# Mutating a nanobody against a flavodoxin-like domain

A protein surface that mixes exposed backbone, hydrocarbon and charge poses a chemical problem: a partner must cover the nonpolar groups without stranding polar ones that water had satisfied. The site examined here, a β-strand and its neighbouring helices and loops, belonged to a flavodoxin-like domain-containing protein from an unclassified Alkalibacterium. All structures were model-generated, and all binding outcomes were predicted from them rather than measured.

Target sequence: MMRTLIVYATKYGSTEKFAHLLGDKLHDDVDYLEVKSSVNKDLIHFDTIIIGGPIYMGQIRKDITSFCEDHLEMLKSKRLGLFVCGMQNEDVIKDELQSSFPSELIQQASVTAHFGGQFQFEDMSFFDKAITKKIVKISSDYSDVREETIKAFAQTMNTKVDD

Starting nanobody: QVKLEESGGGSVQAGGSLRLSCAASGHNARFVSMGWFRQVPGKEREGVARINISSGSTWYADSVRDRFTISQDNAKNTVYLQMNSLKLEDTAIYYCTLFYSPAGLPFLYINVWGQGTQVTVSS

This is the structural model for those sequences.
């Protein structure tokens, strides 16, 4: 029986929702790990690792970056999927995806994607509300769940290739 | 459906040359980059060379720099790896890889790996 671990960081809960939307579409047994700071997790028991986090102001959460760096050699030996979430303009998504993870992981991941963004505006901190209003030009709840992208991501992860 | 056709492997004596090729085909896909990884039995896969399809920018592992050259023929969606001055330690299975985005899913990027091509360098 193959096992998948979905590793995610979240600030307001939306990345956790995307992680579970993805996990519900996977054929393997799925475990979830929220990284909050320095996390030492034994990855040896998982055949597949999926890592995702939110992007704010062009940068993925440091919790994700730290996890990737701390486990880099083990992650390079796994079947790997990578995702990000947020309200990025289409013009910058490719560059932000590729800068969010170590290049070694991008090159080896079976699939990399942006799942869209979702947040409840009233749940945000004062500074995040101000940034969202002035920079992103949004002052209300936002939902752009890329269901077809999530489904295709899952289909790719469900299709195992002998190697 | 995206497919890779690999060719050019085989056996050669040290100091010799081989040329690998990898042709990509697929409907409704935007090809981003292509290249090779290699794997020696008992060791992890390592990147060898890569080329960005749109810019032509190349990258090489330090162990193959100045001996291997990656190039592309965009009319045929094919990349070539010219391997000169081959050494015993270049013996490995070489996997062509393609990084692409399907049409209609511009924020999804998929890595496809070929079946692998054996390169054997003997003394």
């Amino acid at each position: 029986m193959m096992r998948t671990l979905i590793v995610y960081a979240t600030k307001y809960g939306s990345t956790e929702k995307f992680a579970h939307l993805l996990g519900d579409k996977l054929h393997d047994d799925v475990d979830y790990l929220e990284v909050k700071s320095s996390v030492n997790k034994d990855l040896i028991h998982f055949d597949t690792i999926i890592i995702g986090g939110p992007i704010y102001m062009g940068q993925i959460r440091k919790d994700i970056t730290s996890f990737c760096e701390d486990h880099l050699e083990m992650l390079k030996s796994k079947r790997l999927g990578l995702f990000v979430c947020g309200m990025q303009n289409e013009d910058v998504i490719k560059d932000e995806l590729q800068s969010s993870f170590p290049s070694e992981l991008i090159q080896q991941a079976s699939v990399t994607a942006h799942f869209g963004g979702q947040f409840q505006f009233e749940d945000m901190s004062f500074f995040d509300k101000a940034i969202t209003k002035k920079i992103v030009k949004i002052s209300s709840d936002y939902s752009d769940v890329r269901e077809e992208t999530i489904k295709a991501f899952a289909q790719t992860m469900n299709t195992k290739v002998d190697d | 459906q995206v497919k890779l056709e690999e060719s050019g492997g085989g056996s050669v004596q040290a100091g010799g040359s081989l040329r690998l090729s990898c042709a990509a085909s697929g409907h409704n896909a935007r090809f981003v980059s292509m290249g090779w990884f290699r794997q020696v039995p008992g060791k992890e896969r390592e990147g060898v060379a890569r080329i960005n399809i749109s810019s032509g920018s190349t990258w090489y592992a330090d162990s193959v720099r100045d001996r291997f050259t990656i190039s592309q023929d965009n009319a045929k969606n094919t990349v070539y790896l010219q391997m000169n001055s081959l050494k015993l330690e270049d013996t490995a299975i070489y996997y062509c890889t393609l990084f692409y985005s399907p049409a209609g899913l511009p924020f999804l990027y998929i890595n496809v790996w070929g079946q692998g091509t054996q390169v054997t360098v003997s003394s």

Numbering runs sequentially along each chain, not by an antibody scheme. In the starting model, binder F107, Y109 and N111, in the CDR3 loop, formed backbone hydrogen bonds with target H114, T112 and S110, respectively. At each step, a script mutated the incumbent, the best nanobody so far.

## Step 1: V32→Y and N111→L

The model suggested that V32→Y with N111→L greatly loosened binding, so the starting design stayed. Binder V32, in CDR1, had only grazed target K94, while binder N111 had hydrogen-bonded to the backbone of target Q107 and A109. A leucine side chain cannot make such bonds, but the variant had no reliable pose from which to assign blame.

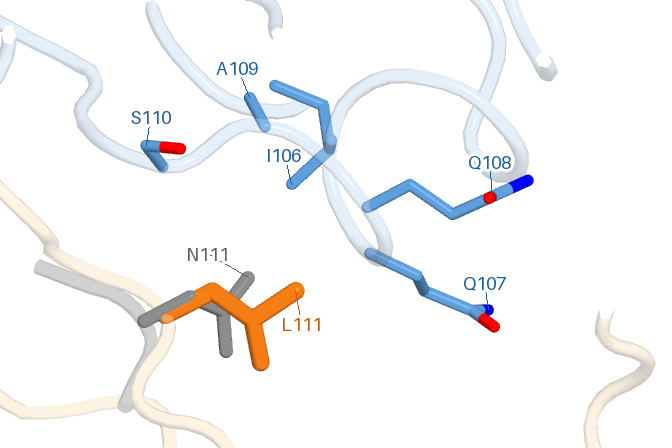
N111→L overlaid on the earlier pose near target Q107, A109 and S110, with the old side chain gray, the new one orange and target residues blue. The close-ups each come from a single predicted structure, whose polar contacts are dashed; the description keeps to bonds found in a majority of the models.

## Step 2: R50→K, L108→V and Y109→D

The predicted verdict on R50→K, L108→V and Y109→D was a severely impaired binder, which was discarded. Binder L108 had rested against target V111, T149, A152 and F153, and binder Y109 against target K94 and L97; R50, in CDR2, had brushed target Q107. Again no dependable pose emerged. Shortening one nonpolar side chain and placing a carboxylate beside a leucine were both plausible costs.

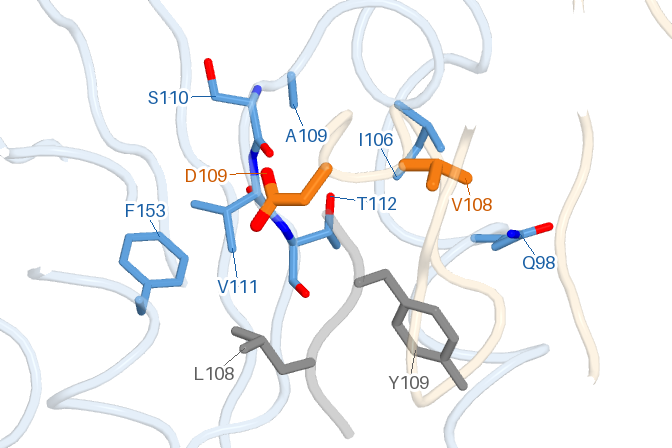
Y109→D and L108→V overlaid on the earlier pose near target V111, T112 and F153.

## Step 3: L108→I and N111→R

The variant with L108→I and N111→R was expected to bind better and became the incumbent. Binder I108 stayed against target V111, A152 and F153, exchanging T149 for A113. Binder R111 retained the asparagine's hydrogen bonds, added another to the backbone of target I106, and lay along target Q107, A109 and S110. Arginine's long, donor-rich side chain suits exposed carbonyls, although neither mutation was tested alone.

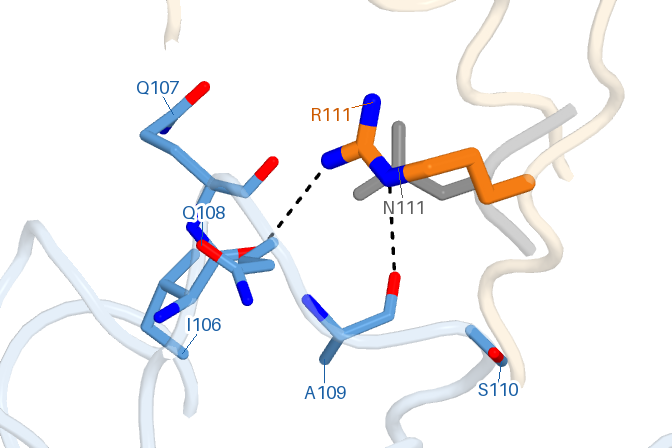
N111→R beside target I106, Q107, A109 and S110.

## Step 4: F99→Q, F107→Y and Y109→F

Together, F99→Q, F107→Y and Y109→F strengthened predicted binding and were carried forward. Binder position 99 traded contact with target T112 for a hydrogen bond to target K94. The aromatic swaps preserved their neighbours: target E90, I93 and R146 for binder Y107, and target K94 and L97 for binder F109. Binder R111, however, lost its bonds to target I106 and A109, so the contacts did not fully explain the gain.

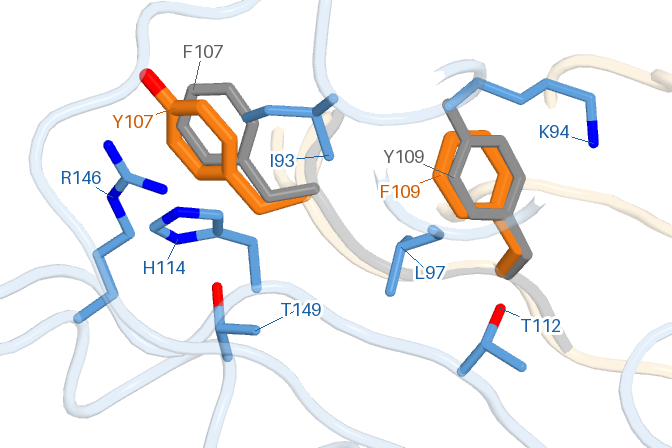
F107→Y and Y109→F among target I93, K94, L97 and R146.

## Step 5: Q99→V, Y107→G and F109→L

Modelling suggested that Q99→V, Y107→G and F109→L left binding about the same, and the incumbent stood. Binder V99 lost the bond to target K94, G107 kept only its backbone bond to target H114, and L109 reached target L97 but not K94. Meanwhile, binder I108 gained contact with target T149, and R111 regained its bond to target A109. Neither ring was indispensable here, perhaps because the backbone pairing survived.

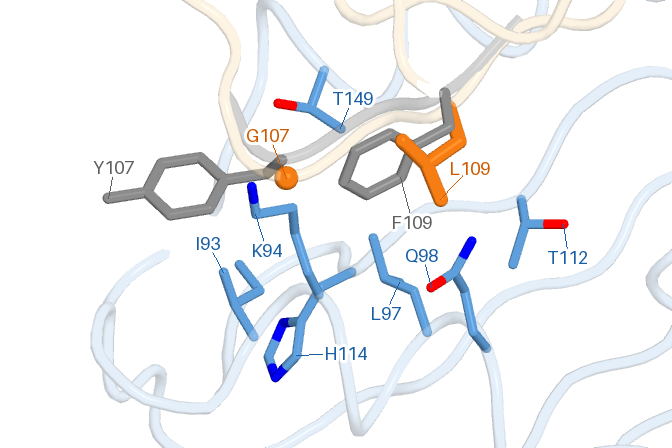
Y107→G and F109→L near target I93, L97, T112 and H114.

## Step 6: R50→K, L105→F and I108→F

The combination of R50→K, L105→F and I108→F was judged a much poorer binder in prediction and was dropped. Binder R50 had by now hydrogen-bonded to target Q107, a contact lysine did not sustain despite its equal charge. Binder F105 spread from target E148 onto T149 and A152, which binder F108 also touched. The lost bond, or crowding between the rings, may have outweighed the broader coverage.

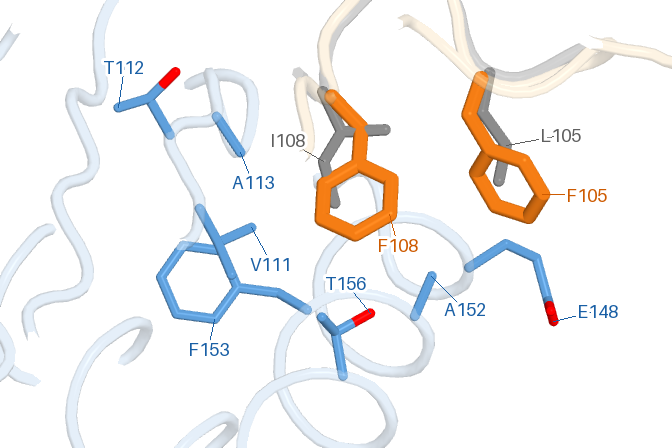
I108→F and L105→F near target V111, E148, A152 and F153.

## Step 7: I108→L, F109→L and R111→Q

The variant with I108→L, F109→L and R111→Q was expected to bind worse and was set aside. Binder L108 resumed its original contacts, while L109 lost target K94 and L97. Binder Q111 kept its hydrogen bonds but no longer touched target Q108, and binder R50 lost its bond to target Q107. Since each leucine had been tolerated before, suspicion fell on removing R111.

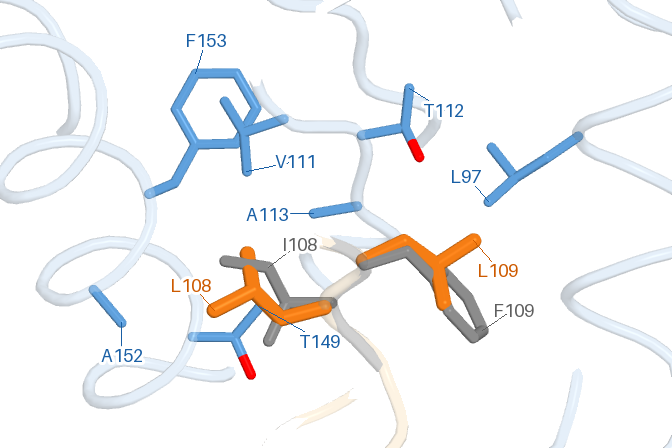
I108→L and F109→L near target L97, V111, A152 and F153.

## Step 8: V32→T, Y107→E and F109→S

V32→T, Y107→E and F109→S weakened computed binding, leaving the incumbent in place. Binder T32 only skimmed target K94, which valine had come to rest against. Binder E107 gained a hydrogen bond to target T149 but lost E90 and R146. Binder S109 kept only its backbone bond to target T112; leaving target L97 without a nonpolar partner was a plausible cost.

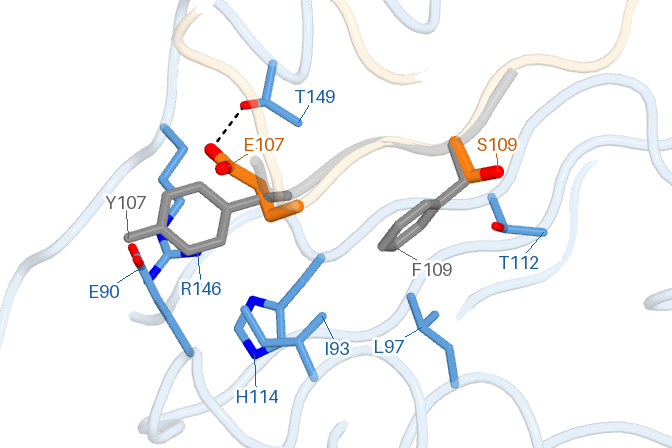
Y107→E and F109→S near target E90, I93, L97 and T149.

## Step 9: V32→T, N52→D and S54→E

The modelled complex indicated that V32→T, N52→D and S54→E tightened binding, making this variant the incumbent. Binder N52 and S54, in CDR2, had made no lasting target contact; as D52 and E54, both formed salt bridges with target K94. Binder T32 lay against that lysine, and R111 recovered its bond to target A109. Charge complementarity was the likeliest explanation, even with the positive binder R30 now close to target K94.

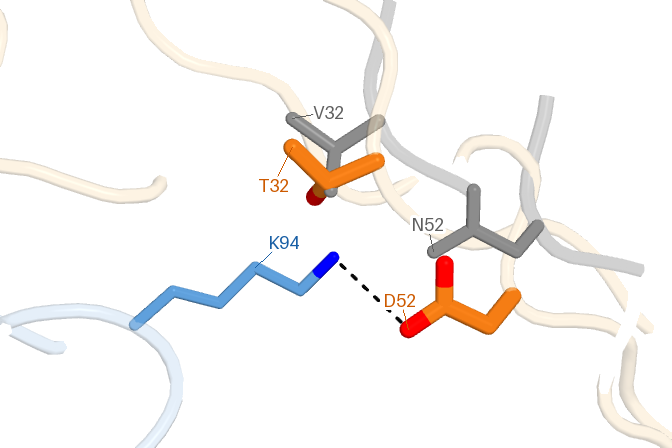
V32→T and N52→D beside target K94.

## Step 10: L105→R, P106→L and I108→A

L105→R, P106→L and I108→A gave a binder predicted to be impaired, and were not kept. Binder R105 left target E148 for a salt bridge with E90, to which binder L106 also made a backbone hydrogen bond. Binder A108, however, touched only target A113, abandoning V111, A152 and F153, and binder E54 lost its salt bridge. The new polar contacts apparently could not repay those losses.

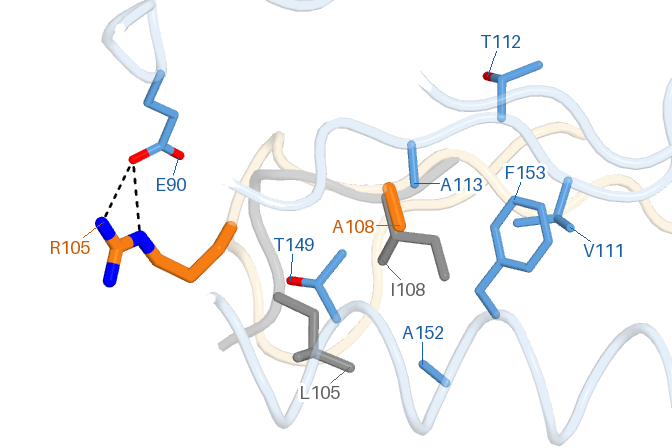
I108→A and L105→R near target E90, V111, A113 and F153.

## Step 11: R50→E and P106→Y

The variant with R50→E and P106→Y probably bound worse, by the model's estimate, and was rejected. Binder E50 lost the hydrogen bond to target Q107, and binder Y106 lost proline's contact with target E90. Binder T32 and E54 also disengaged from target K94. Removing either the arginine's donors or the proline's rigidity could have disturbed the fit.

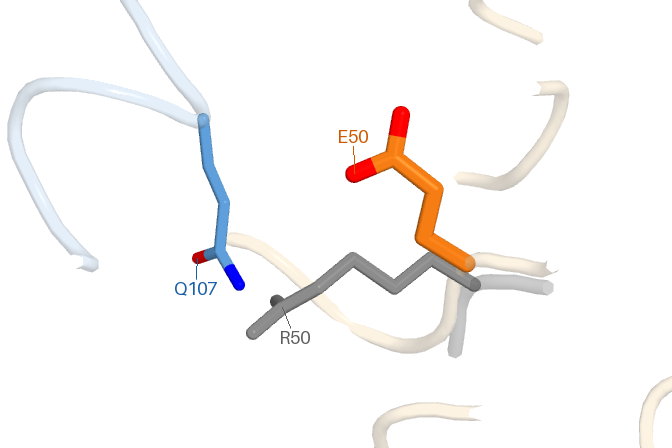
R50→E near target Q107.

## Step 12: Y107→W and F109→T

Y107→W with F109→T reduced predicted affinity, so the incumbent remained. Binder W107 retained target E90, I93 and R146, with less contact at H114. Binder T109 kept its backbone bond but lost target K94 and L97, and binder T32 and E54 again let go of that lysine. As with serine, a small polar side chain seemed a poor match for this spot.

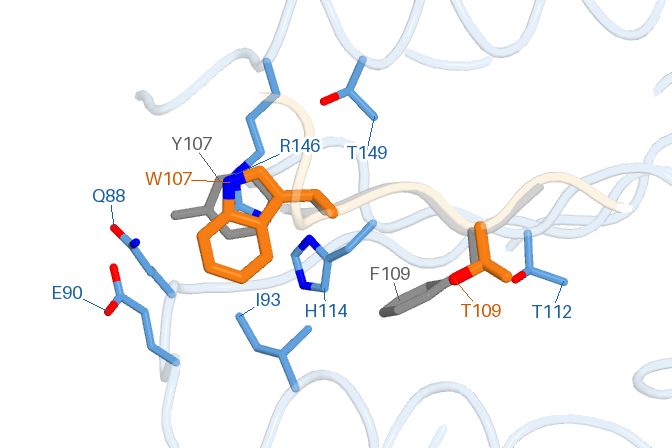
Y107→W and F109→T near target E90, I93, T112 and R146.

## Step 13: S33→K, Y107→I and R111→N

Modelling suggested that S33→K, Y107→I and R111→N loosened binding sharply, and the variant was discarded. Binder position 33, in CDR1, shifted its faint contact from target Q107 to Q98, and binder I107 lost target E90 and R146. Binder N111 covered only target S110 and, like binder R50, no longer bonded to target Q107. Because even glycine had been tolerated at binder 107, the shortened residue 111 or the added positive charge seemed likelier causes.

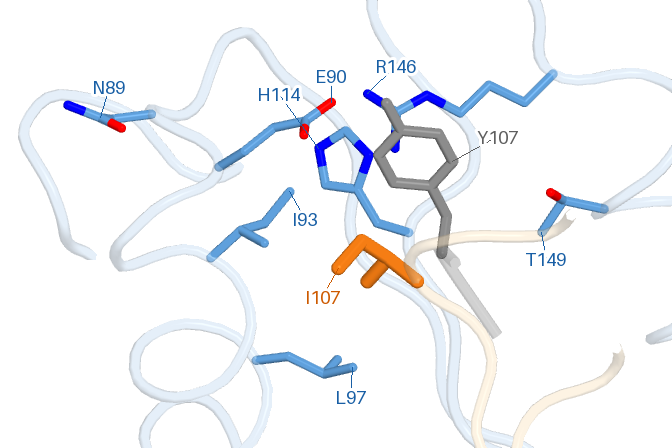
Y107→I among target E90, I93, H114 and R146.

## Step 14: F109→L and R111→Q

F109→L with R111→Q was assessed as a weaker binder in the model and was not adopted. Binder L109 held target L97 but lost K94. Binder Q111 preserved the hydrogen bonds yet covered only target S110, and binder R50 again lost its bond to target Q107. Read with step 5, this suggested that arginine's length or charge mattered beyond its hydrogen bonding.

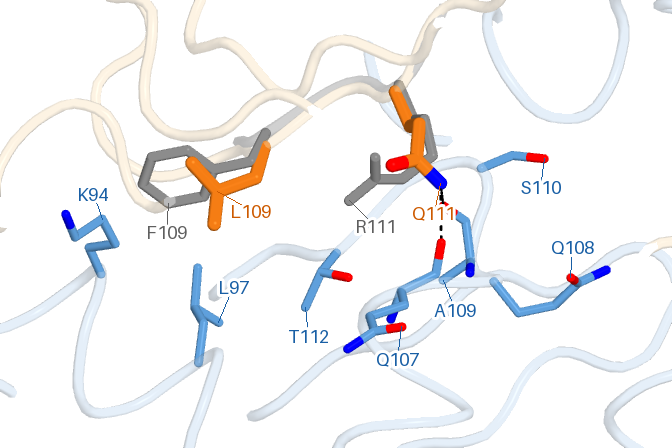
R111→Q and F109→L near target L97, Q107, A109 and S110.

## Step 15: Y107→F, I108→L and R111→P

The variant with Y107→F, I108→L and R111→P was expected to bind worse and did not displace the incumbent. Binder F107 and L108 recovered their starting contacts. Binder P111 touched target Q107, A109 and S110 but made no hydrogen bonds, consistent with proline's lack of donors. The bond between binder R50 and target Q107 also disappeared.

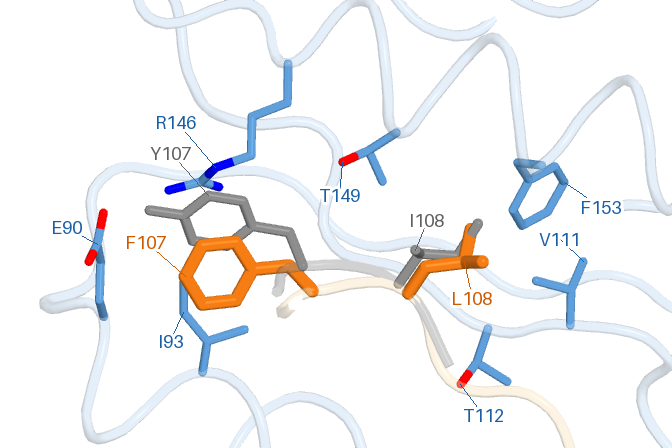
Y107→F and I108→L near target I93, V111, R146 and F153.

## The resulting nanobody

The best design came from step 9 and carried V32→T, N52→D, S54→E, F99→Q, F107→Y, L108→I, Y109→F and N111→R. It was predicted to bind far better than the starting nanobody, with a confidently modelled interface.

Final sequence: QVKLEESGGGSVQAGGSLRLSCAASGHNARFTSMGWFRQVPGKEREGVARIDIESGSTWYADSVRDRFTISQDNAKNTVYLQMNSLKLEDTAIYYCTLQYSPAGLPYIFIRVWGQGTQVTVSS

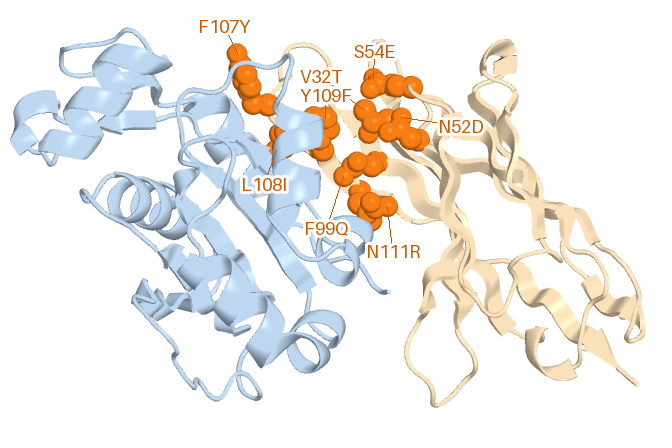
The final complex, with the target pale blue, the binder pale orange and side chains that differ from the start as orange spheres.

## What this target wants from a binder

The predictions favoured a CDR3 whose backbone at positions 107, 109 and 111 paired with target H114, T112 and S110. They favoured isoleucine or leucine at binder 108, against target V111, A152 and F153, and a sizeable nonpolar side chain at binder 109, against target L97. Binder 107 was more permissive, although the best design had tyrosine there.

Around this core, the models preferred arginine at binder 111, along target Q107 to S110, arginine at binder 50, facing target Q107, and acidic residues at binder 52 and 54, beside target K94.

Because mutations came in groups, the warnings remain inferences. The predictions argued against replacing either arginine, making binder 108 smaller or aromatic, and putting a small polar or acidic residue at binder 109.